# Substitutions in a minibinder against a RelE/ParE family toxin

The target is a type II toxin-antitoxin system RelE/ParE family toxin from Longimicrobium sp.

Target sequence: MNDDVQVVPTEWFVRDVRRLSANLRARVDRRIRELGKKGWVASARSRDVAELDDGIWELRVLGQGTAFRVLFFLDPRYPGRRVVLMACVAKASMKKAHVMTSEIERAKARRAQWLPQEMTR

Starting binder: MDRLLIVLPKDRETGKYLVYDLLSGRSMRLSKEEIEELRKRASPNSSFFFSPDDNGDFFSGVLYIKRR

Predicted complex (target, then binder):
Amino acid sequence: MNDDVQVVPTEWFVRDVRRLSANLRARVDRRIRELGKKGWVASARSRDVAELDDGIWELRVLGQGTAFRVLFFLDPRYPGRRVVLMACVAKASMKKAHVMTSEIERAKARRAQWLPQEMTR
Amino acid sequence: MDRLLIVLPKDRETGKYLVYDLLSGRSMRLSKEEIEELRKRASPNSSFFFSPDDNGDFFSGVLYIKRR
């Protein structure tokens, strides 16, 4: 129960992945499948997922010479691991501090927009 | 291998769900009834759910559908 992973895609995530090549989309596909199959504990132990800042997490996706990251947060209202996919970004472009901060802040803004939908429970 | 379909919540204006086939890059707009038919074909490892507040209108997730 607590190890179950539910994946919640967003329009932002789909918009980002639509811009990827077919090869990169296949890699994202594989990592999403692996996250669901392995569950949260195994994914964290293998470092497939890691927290970046203030509840924004990354799912690591191997690219051709450049790593990609799916940025997500965990929906706090549910007992399992509900992974809300917010963005897909190239890790290499995030090496510079201001670029990394910008992507994390954008993910936080998306989270803030997404969360009010649950306030109507 | 099964197709991975990303299902987004219902679009308020059209009343339909955007369904994106991640590998092919193609998208579809499906009714609730069409989504339910896809779910019947979905593999057990699919990650699919309704919103907690939803009476059936807010579901999203990923469906693994056998190829034809």

All structures and binding effects here are computed rather than measured, and the predictions may be mistaken.

## Leu23Trp

Q: The binder's Leu23, in a loop, rests against target Ala26. Is Leu23Trp a predicted gain or loss for binding?

A: Seemingly a large loss, so the starting binder remains the working design. The candidate has no reliable placement on the target. Tryptophan's double ring may be too bulky for this spot.

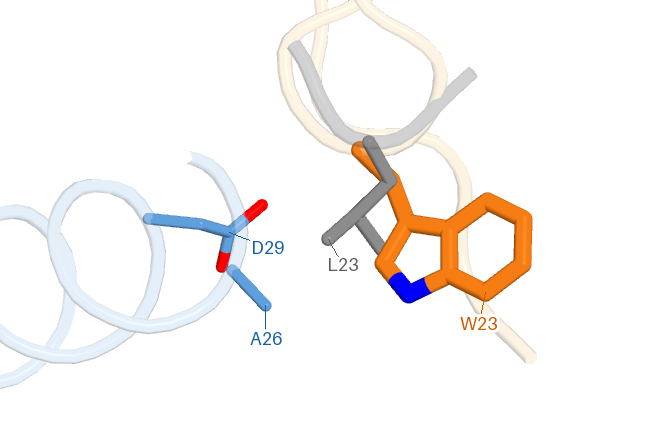
Leu23Trp laid onto the earlier pose near target Ala26 and Asp29, with the old side chain gray, the new one orange and target residues blue. These views use one predicted model apiece and draw its polar contacts as dashes; the text counts only contacts that most of the models share.

## Arg3Gln

Q: Binder Arg3, in the first strand, only grazes target Arg33. How should Arg3Gln rank against the working design in predicted binding?

A: Far below it, and no dependable binding arrangement emerges. So faint a contact does not explain the loss; the arginine may instead support the binder's own structure.

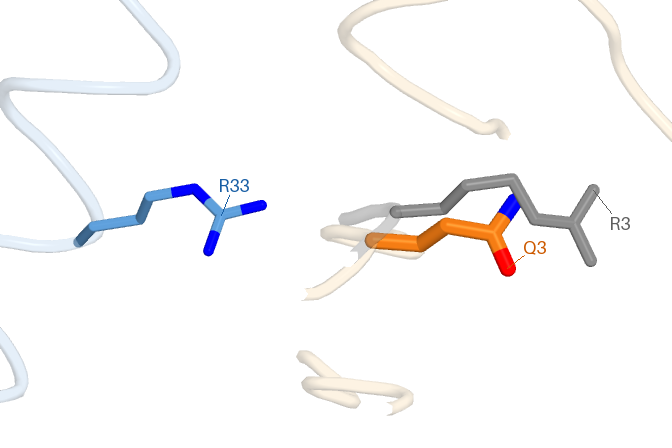
Arg3Gln beside target Arg33.

## Phe50Pro

Q: The binder's loop residue Phe50 has no lasting contact with the target. Does Phe50Pro lose or gain predicted affinity?

A: Neither, and the working design stays. Proline also makes no consistent contact, which probably explains why so different a side chain is tolerated.

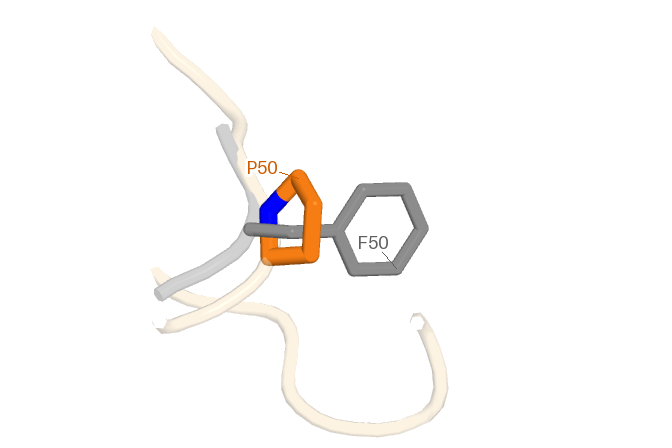
Phe50Pro, with no target residue near enough to draw.

## Tyr64Leu

Q: Binder Tyr64, in the fourth strand, lies against target Arg33. Would Tyr64Leu be expected to mature affinity?

A: Yes, predicted affinity improves, and this candidate becomes the working design. Leucine hardly reaches Arg33, so added contact here is not the explanation. Removing the large ring may let neighboring residues settle more comfortably.

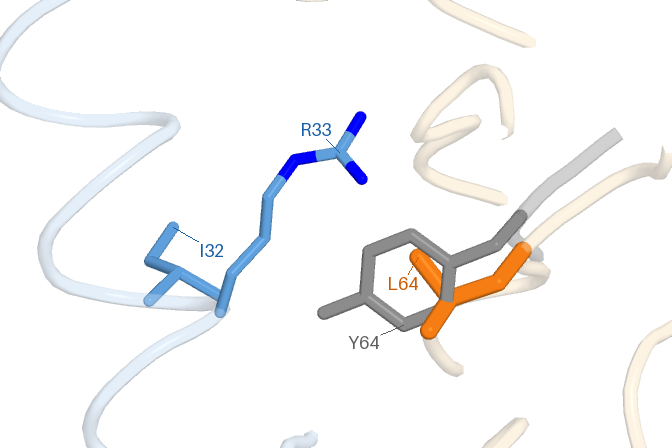
Tyr64Leu near target Ile32 and Arg33.

## Arg3Tyr

Q: Binder Arg3 still just brushes target Arg33. Where does Arg3Tyr stand relative to the working design in modelled binding?

A: Far behind, so arginine stays. Tyrosine touches Arg33 just as lightly, but the binder shifts on the target. Both glutamine and tyrosine remove a positive charge, which may matter for holding the binder in shape.

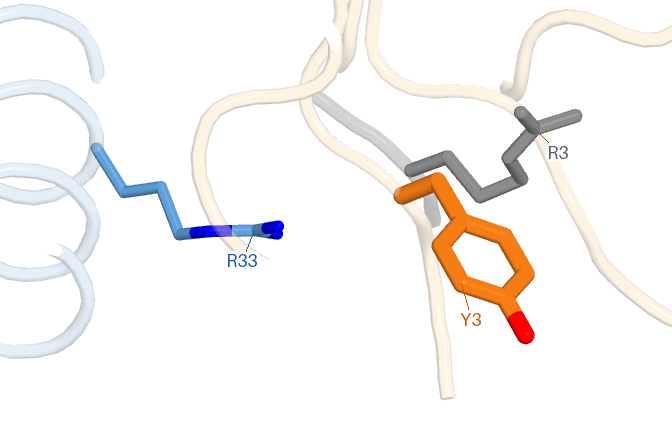
Arg3Tyr beside target Arg33.

## Leu8Ile

Q: Binder Leu8, in the first strand, contacts target Thr10, Glu11 and Val14. Is Leu8Ile predicted to hurt or help binding?

A: Neither, and leucine is retained. Isoleucine keeps those contacts and adds target Pro9, while binder Lys10 forms a salt bridge with target Glu11. However, binder Pro9 leaves target Arg121, and binder Val62 leaves target Pro9. The gains and losses appear to cancel.

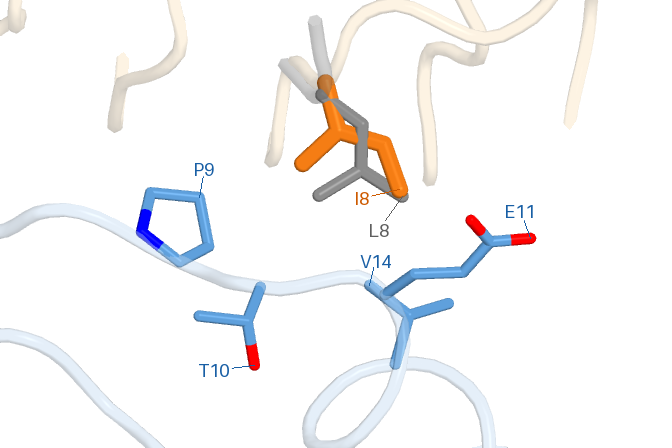
Leu8Ile among target Pro9, Thr10, Glu11 and Val14.

## Tyr20Phe and Phe49Asp

Q: Binder Tyr20, in the second strand, covers target Val14, Val17 and Arg18, while the binder's loop residue Phe49 meets target Arg82. Are Tyr20Phe and Phe49Asp together a predicted gain or loss?

A: Seemingly a gain, and both enter the working design. Phe20 keeps the same partners without the hydroxyl, whereas Asp49 gives up Arg82 and skims target Gln6. Elsewhere, binder Ser24 hydrogen-bonds through its backbone to target Arg25, binder Ser47 bonds to the backbone of target Gly36, and binder Phe48 settles on target Val7. Better-seated loops may account for the gain, but neither substitution can be credited alone.

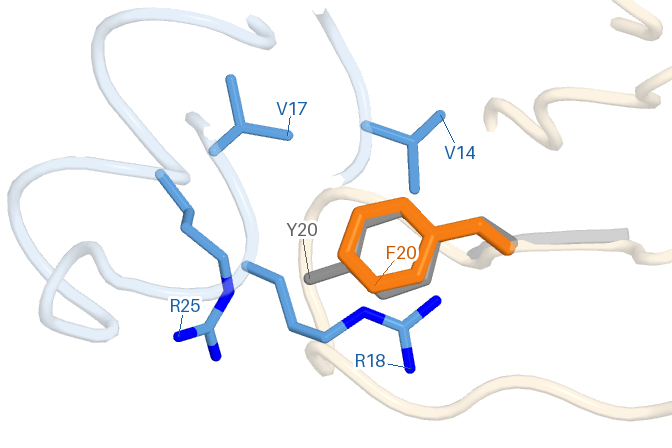
Tyr20Phe with target Val14, Val17, Arg18 and Arg25.

## Phe20Ile

Q: Binder Phe20 now lies over Val14, Val17 and Arg18 on a target helix. How should Phe20Ile rank in predicted binding?

A: Far below the working design, which keeps phenylalanine. The binder adopts a different pose, with Ile20 against target Trp40 and Trp57. A short, branched side chain probably cannot replace a flat ring spanning the valines and the arginine's hydrocarbon stem.

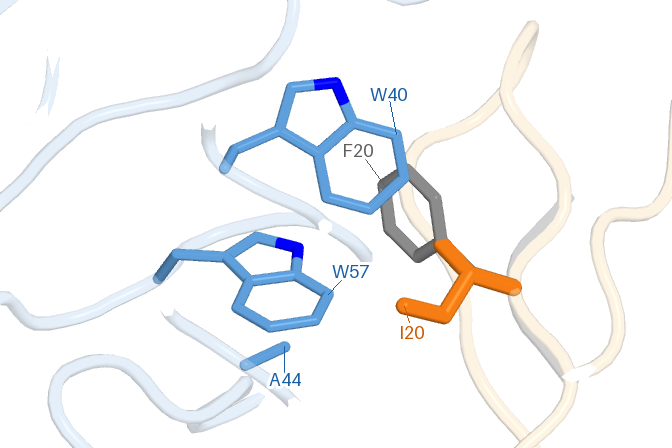
Phe20Ile near target Trp40, Ala44 and Trp57, with the earlier binder laid onto the candidate's pose.

## Leu4Ile

Q: Binder Leu4, in the first strand, nestles against target Ile32 and Arg33. Does Leu4Ile lose or gain predicted affinity?

A: It loses predicted affinity and is set aside. Isoleucine keeps both partners, and binder Ile6 gains target Val14, but binder Leu22, Phe48 and Phe59 part from target Val28, Arg33 and Val8, respectively. Branching closer to the backbone may disturb the surrounding fit.

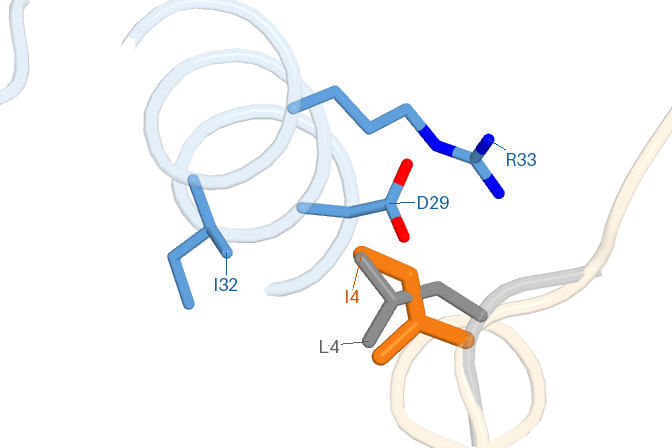
Leu4Ile with target Asp29, Ile32 and Arg33.

## Phe20Met and Asp49Lys

Q: Binder Phe20 contacts target Val14, Val17 and Arg18, and binder Asp49 grazes target Gln6. Would Phe20Met with Asp49Lys be expected to mature affinity?

A: No, predicted affinity erodes, and neither is kept. Met20 holds the valines but misses Arg18, Lys49 leans on Gln6, and binder Phe48 loses target Arg33. The result fits a preference for a ring at position 20, though the charge reversal at 49 could also be responsible.

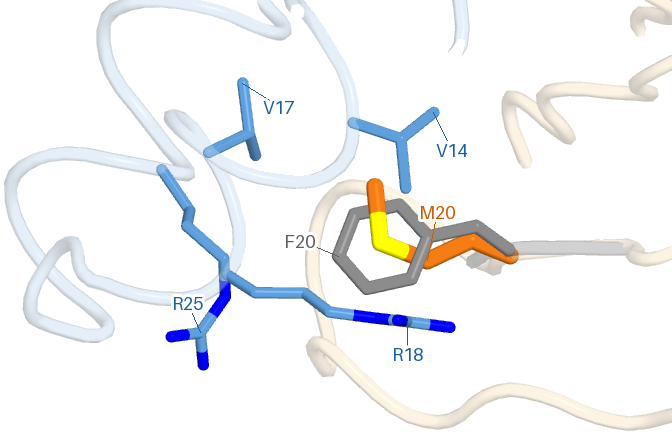
Phe20Met with target Val14, Val17, Arg18 and Arg25.

## Ser47Pro

Q: The binder's loop residue Ser47 touches target Gly36 and hydrogen-bonds to the backbones of target Val5, Val7 and Gly36. Where does Ser47Pro stand in modelled binding?

A: Ahead, and it becomes the working design. Proline gives up those hydrogen bonds and rests against target Gly36 and Lys37, while binder Phe48 loses target Arg33. The ring may stiffen the loop in a suitable shape, and hydrogen bonds that compete with water can be worth less than they look.

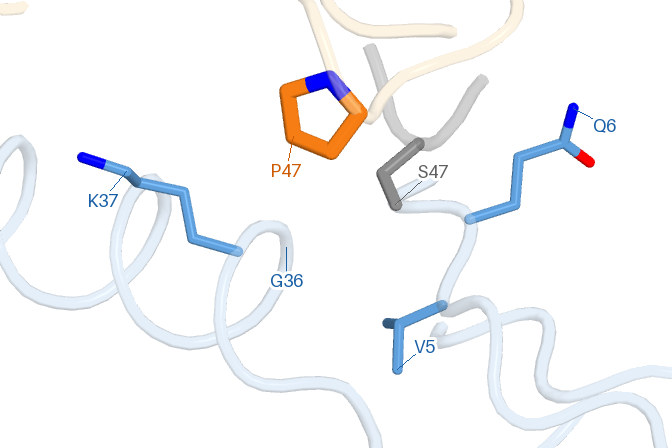
Ser47Pro with target Val5, Gln6, Gly36 and Lys37.

## Pro9Val

Q: The binder's Pro9, in the loop after the first strand, sits against target Arg121. Is Pro9Val predicted to hurt or help binding?

A: It hurts greatly in the prediction, so proline stays. The candidate cannot be placed on the target with any certainty. Valine is also nonpolar, which suggests that proline's restraint on the backbone is what matters.

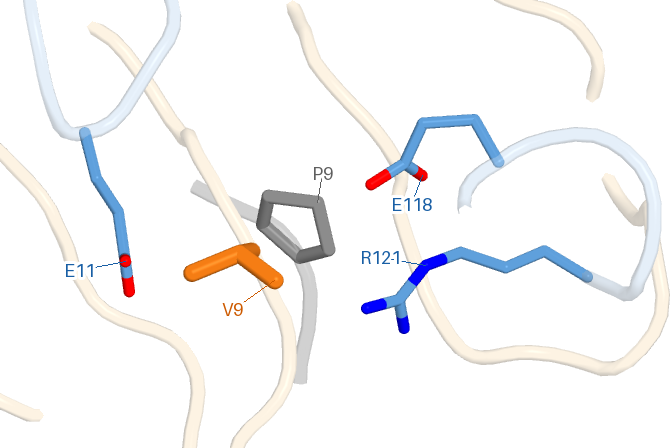
Pro9Val laid onto the earlier pose near target Glu11, Glu118 and Arg121.

## Leu64Glu

Q: Binder Leu64 makes only glancing contact with target Arg33. Is Leu64Glu a predicted gain or loss?

A: Seemingly a wash, and leucine remains. Glutamate forms a salt bridge with Arg33, and that arginine trades contact with binder Leu4 for binder Phe48. The attraction may only just repay the cost of drawing charged groups out of water.

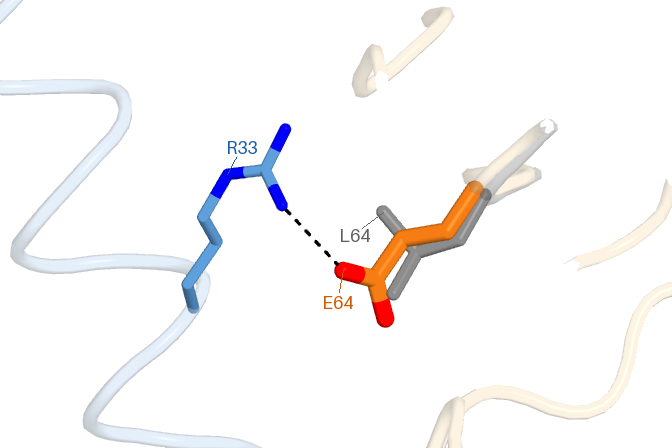
Leu64Glu beside target Arg33.

## Val62Met

Q: Binder Val62, in the fourth strand, contacts target Val7 and Pro9. How should Val62Met rank in predicted binding?

A: Level with the working design, which is unchanged. Methionine keeps both partners and reaches target Ile32, while binder Ile6 gains target Val14 and binder Ser60 rests on target Pro9. There appears to be room for a longer nonpolar side chain, but ordering a flexible one may offset the added contact.

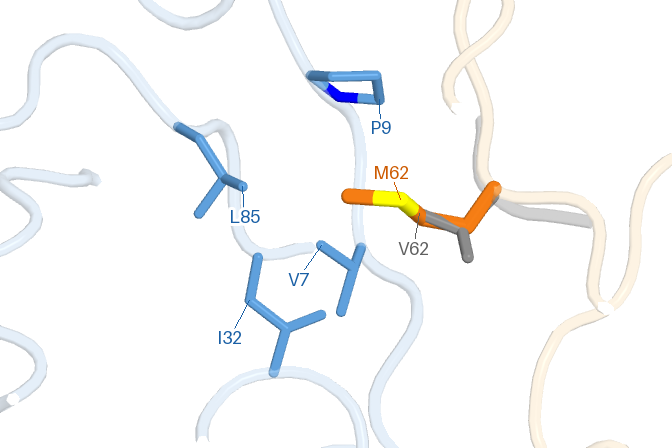
Val62Met with target Val7, Pro9, Ile32 and Leu85.

## Leu8Asn and Phe48Trp

Q: Binder Leu8 meets target Thr10, Glu11 and Val14, and the binder's loop residue Phe48 fits against target Val7, Ile32 and Gly36. Do Leu8Asn and Phe48Trp together lose or gain predicted affinity?

A: They lose a great deal of predicted affinity and are dropped. Asn8 retains only Glu11, and Trp48 finds no stable partner. Binder Pro47, Phe59 and Val62 also lose target Lys37, Arg121 and Pro9, respectively. Asparagine may be too polar for its site, tryptophan too large, or both.

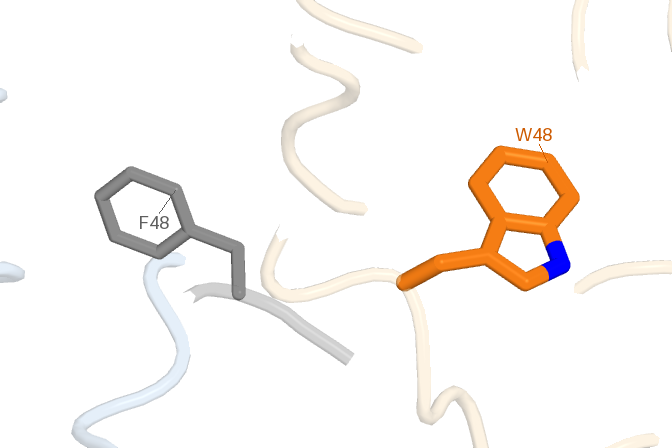
Phe48Trp with the earlier binder laid onto the candidate's pose and no target residue near enough to draw.

## Leu23Phe and Ser60Ala

Q: Binder Leu23 touches target Ala26 and bonds through its backbone to target Arg25, while the binder's loop residue Ser60 hydrogen-bonds to the backbone of target Pro9. Would Leu23Phe with Ser60Ala be expected to mature affinity?

A: No, predicted affinity stays flat, and neither is adopted. Phe23 preserves the backbone bond but leaves Ala26, and Ala60 swaps its hydrogen bond for nonpolar contact with Pro9. Binder Phe48 gains target Arg33, while binder Ile6 and Val62 lose target Phe13 and Pro9, respectively. In this pairing, position 23 accepts a ring smaller than tryptophan's, perhaps because the backbone bond survives.

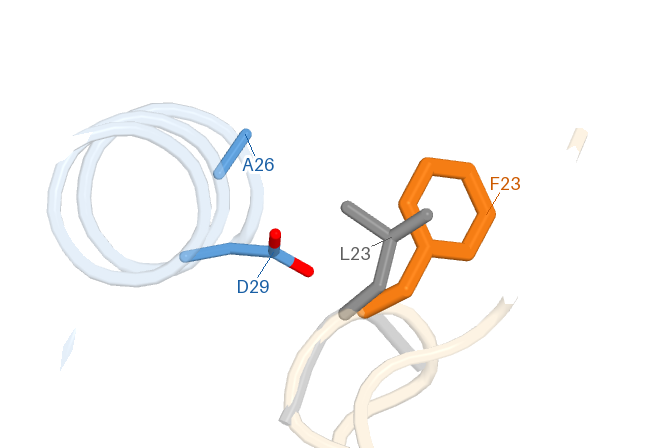
Leu23Phe near target Ala26 and Asp29.

## Arg3Leu and Phe48Leu

Q: Binder Arg3 skims target Arg33, and binder Phe48 contacts target Val7, Ile32 and Gly36. Where does Arg3Leu with Phe48Leu stand in modelled binding?

A: Far behind the working design, which stands. Leu3 still brushes Arg33, and Leu48 no longer reaches Ile32. Farther away, binder Phe20 loses target Val17, and hydrogen bonds from binder Leu23 to target Arg25 and binder Ser27 to target Arg18 disappear. Given the other replacements of Arg3, its removal could suffice, so the effect of Leu48 is uncertain.

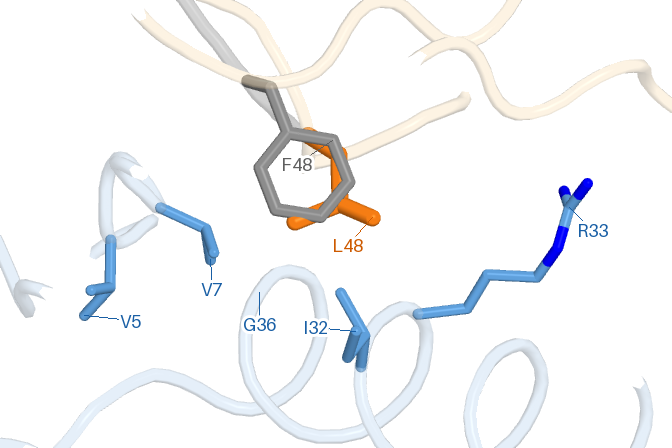
Phe48Leu with target Val5, Val7, Ile32, Arg33 and Gly36.

## The resulting design

The best design overall carries Tyr20Phe, Ser47Pro, Phe49Asp and Tyr64Leu. It is predicted to bind far better than the starting binder, and its interface is modelled with confidence.

Final binder: MDRLLIVLPKDRETGKYLVFDLLSGRSMRLSKEEIEELRKRASPNSPFDFSPDDNGDFFSGVLLIKRR

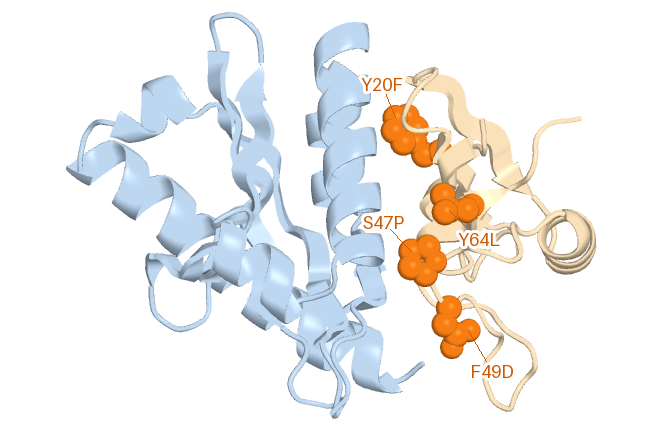
The whole final complex, with the target pale blue, the binder pale orange and side chains that differ from the start as orange spheres.

## What this target wants from a binder

The predictions favor closely fitted nonpolar side chains. Binder position 20 prefers an aromatic ring over target Val14, Val17 and Arg18. Position 4 prefers leucine to isoleucine against target Ile32 and Arg33, while position 8 takes either beside target Val14. Position 62 accepts valine or methionine against target Val7 and Pro9. Phenylalanine is the safest choice at 48, against target Val7, Ile32 and Gly36, although its replacements appear only in paired substitutions.

Binder Ile6, Leu22 and Phe59 extend this nonpolar surface but are never varied. Around it, hydrogen bonds reach target Arg25 from the backbone of binder residues 22 to 24, target Arg18 from binder Ser27, target Arg33 from the backbone of binder Asp2, and target Gln6 from the backbone of binder Asp49.

Within the binder, the predictions also favor proline at 9 and 47, arginine at 3 despite its slight contact, and leucine or glutamate over tyrosine at 64. They argue against tryptophan at 23, isoleucine at 20 and the pairing of Asn8 with Trp48. An added salt bridge or nonpolar contact does not by itself promise better predicted binding.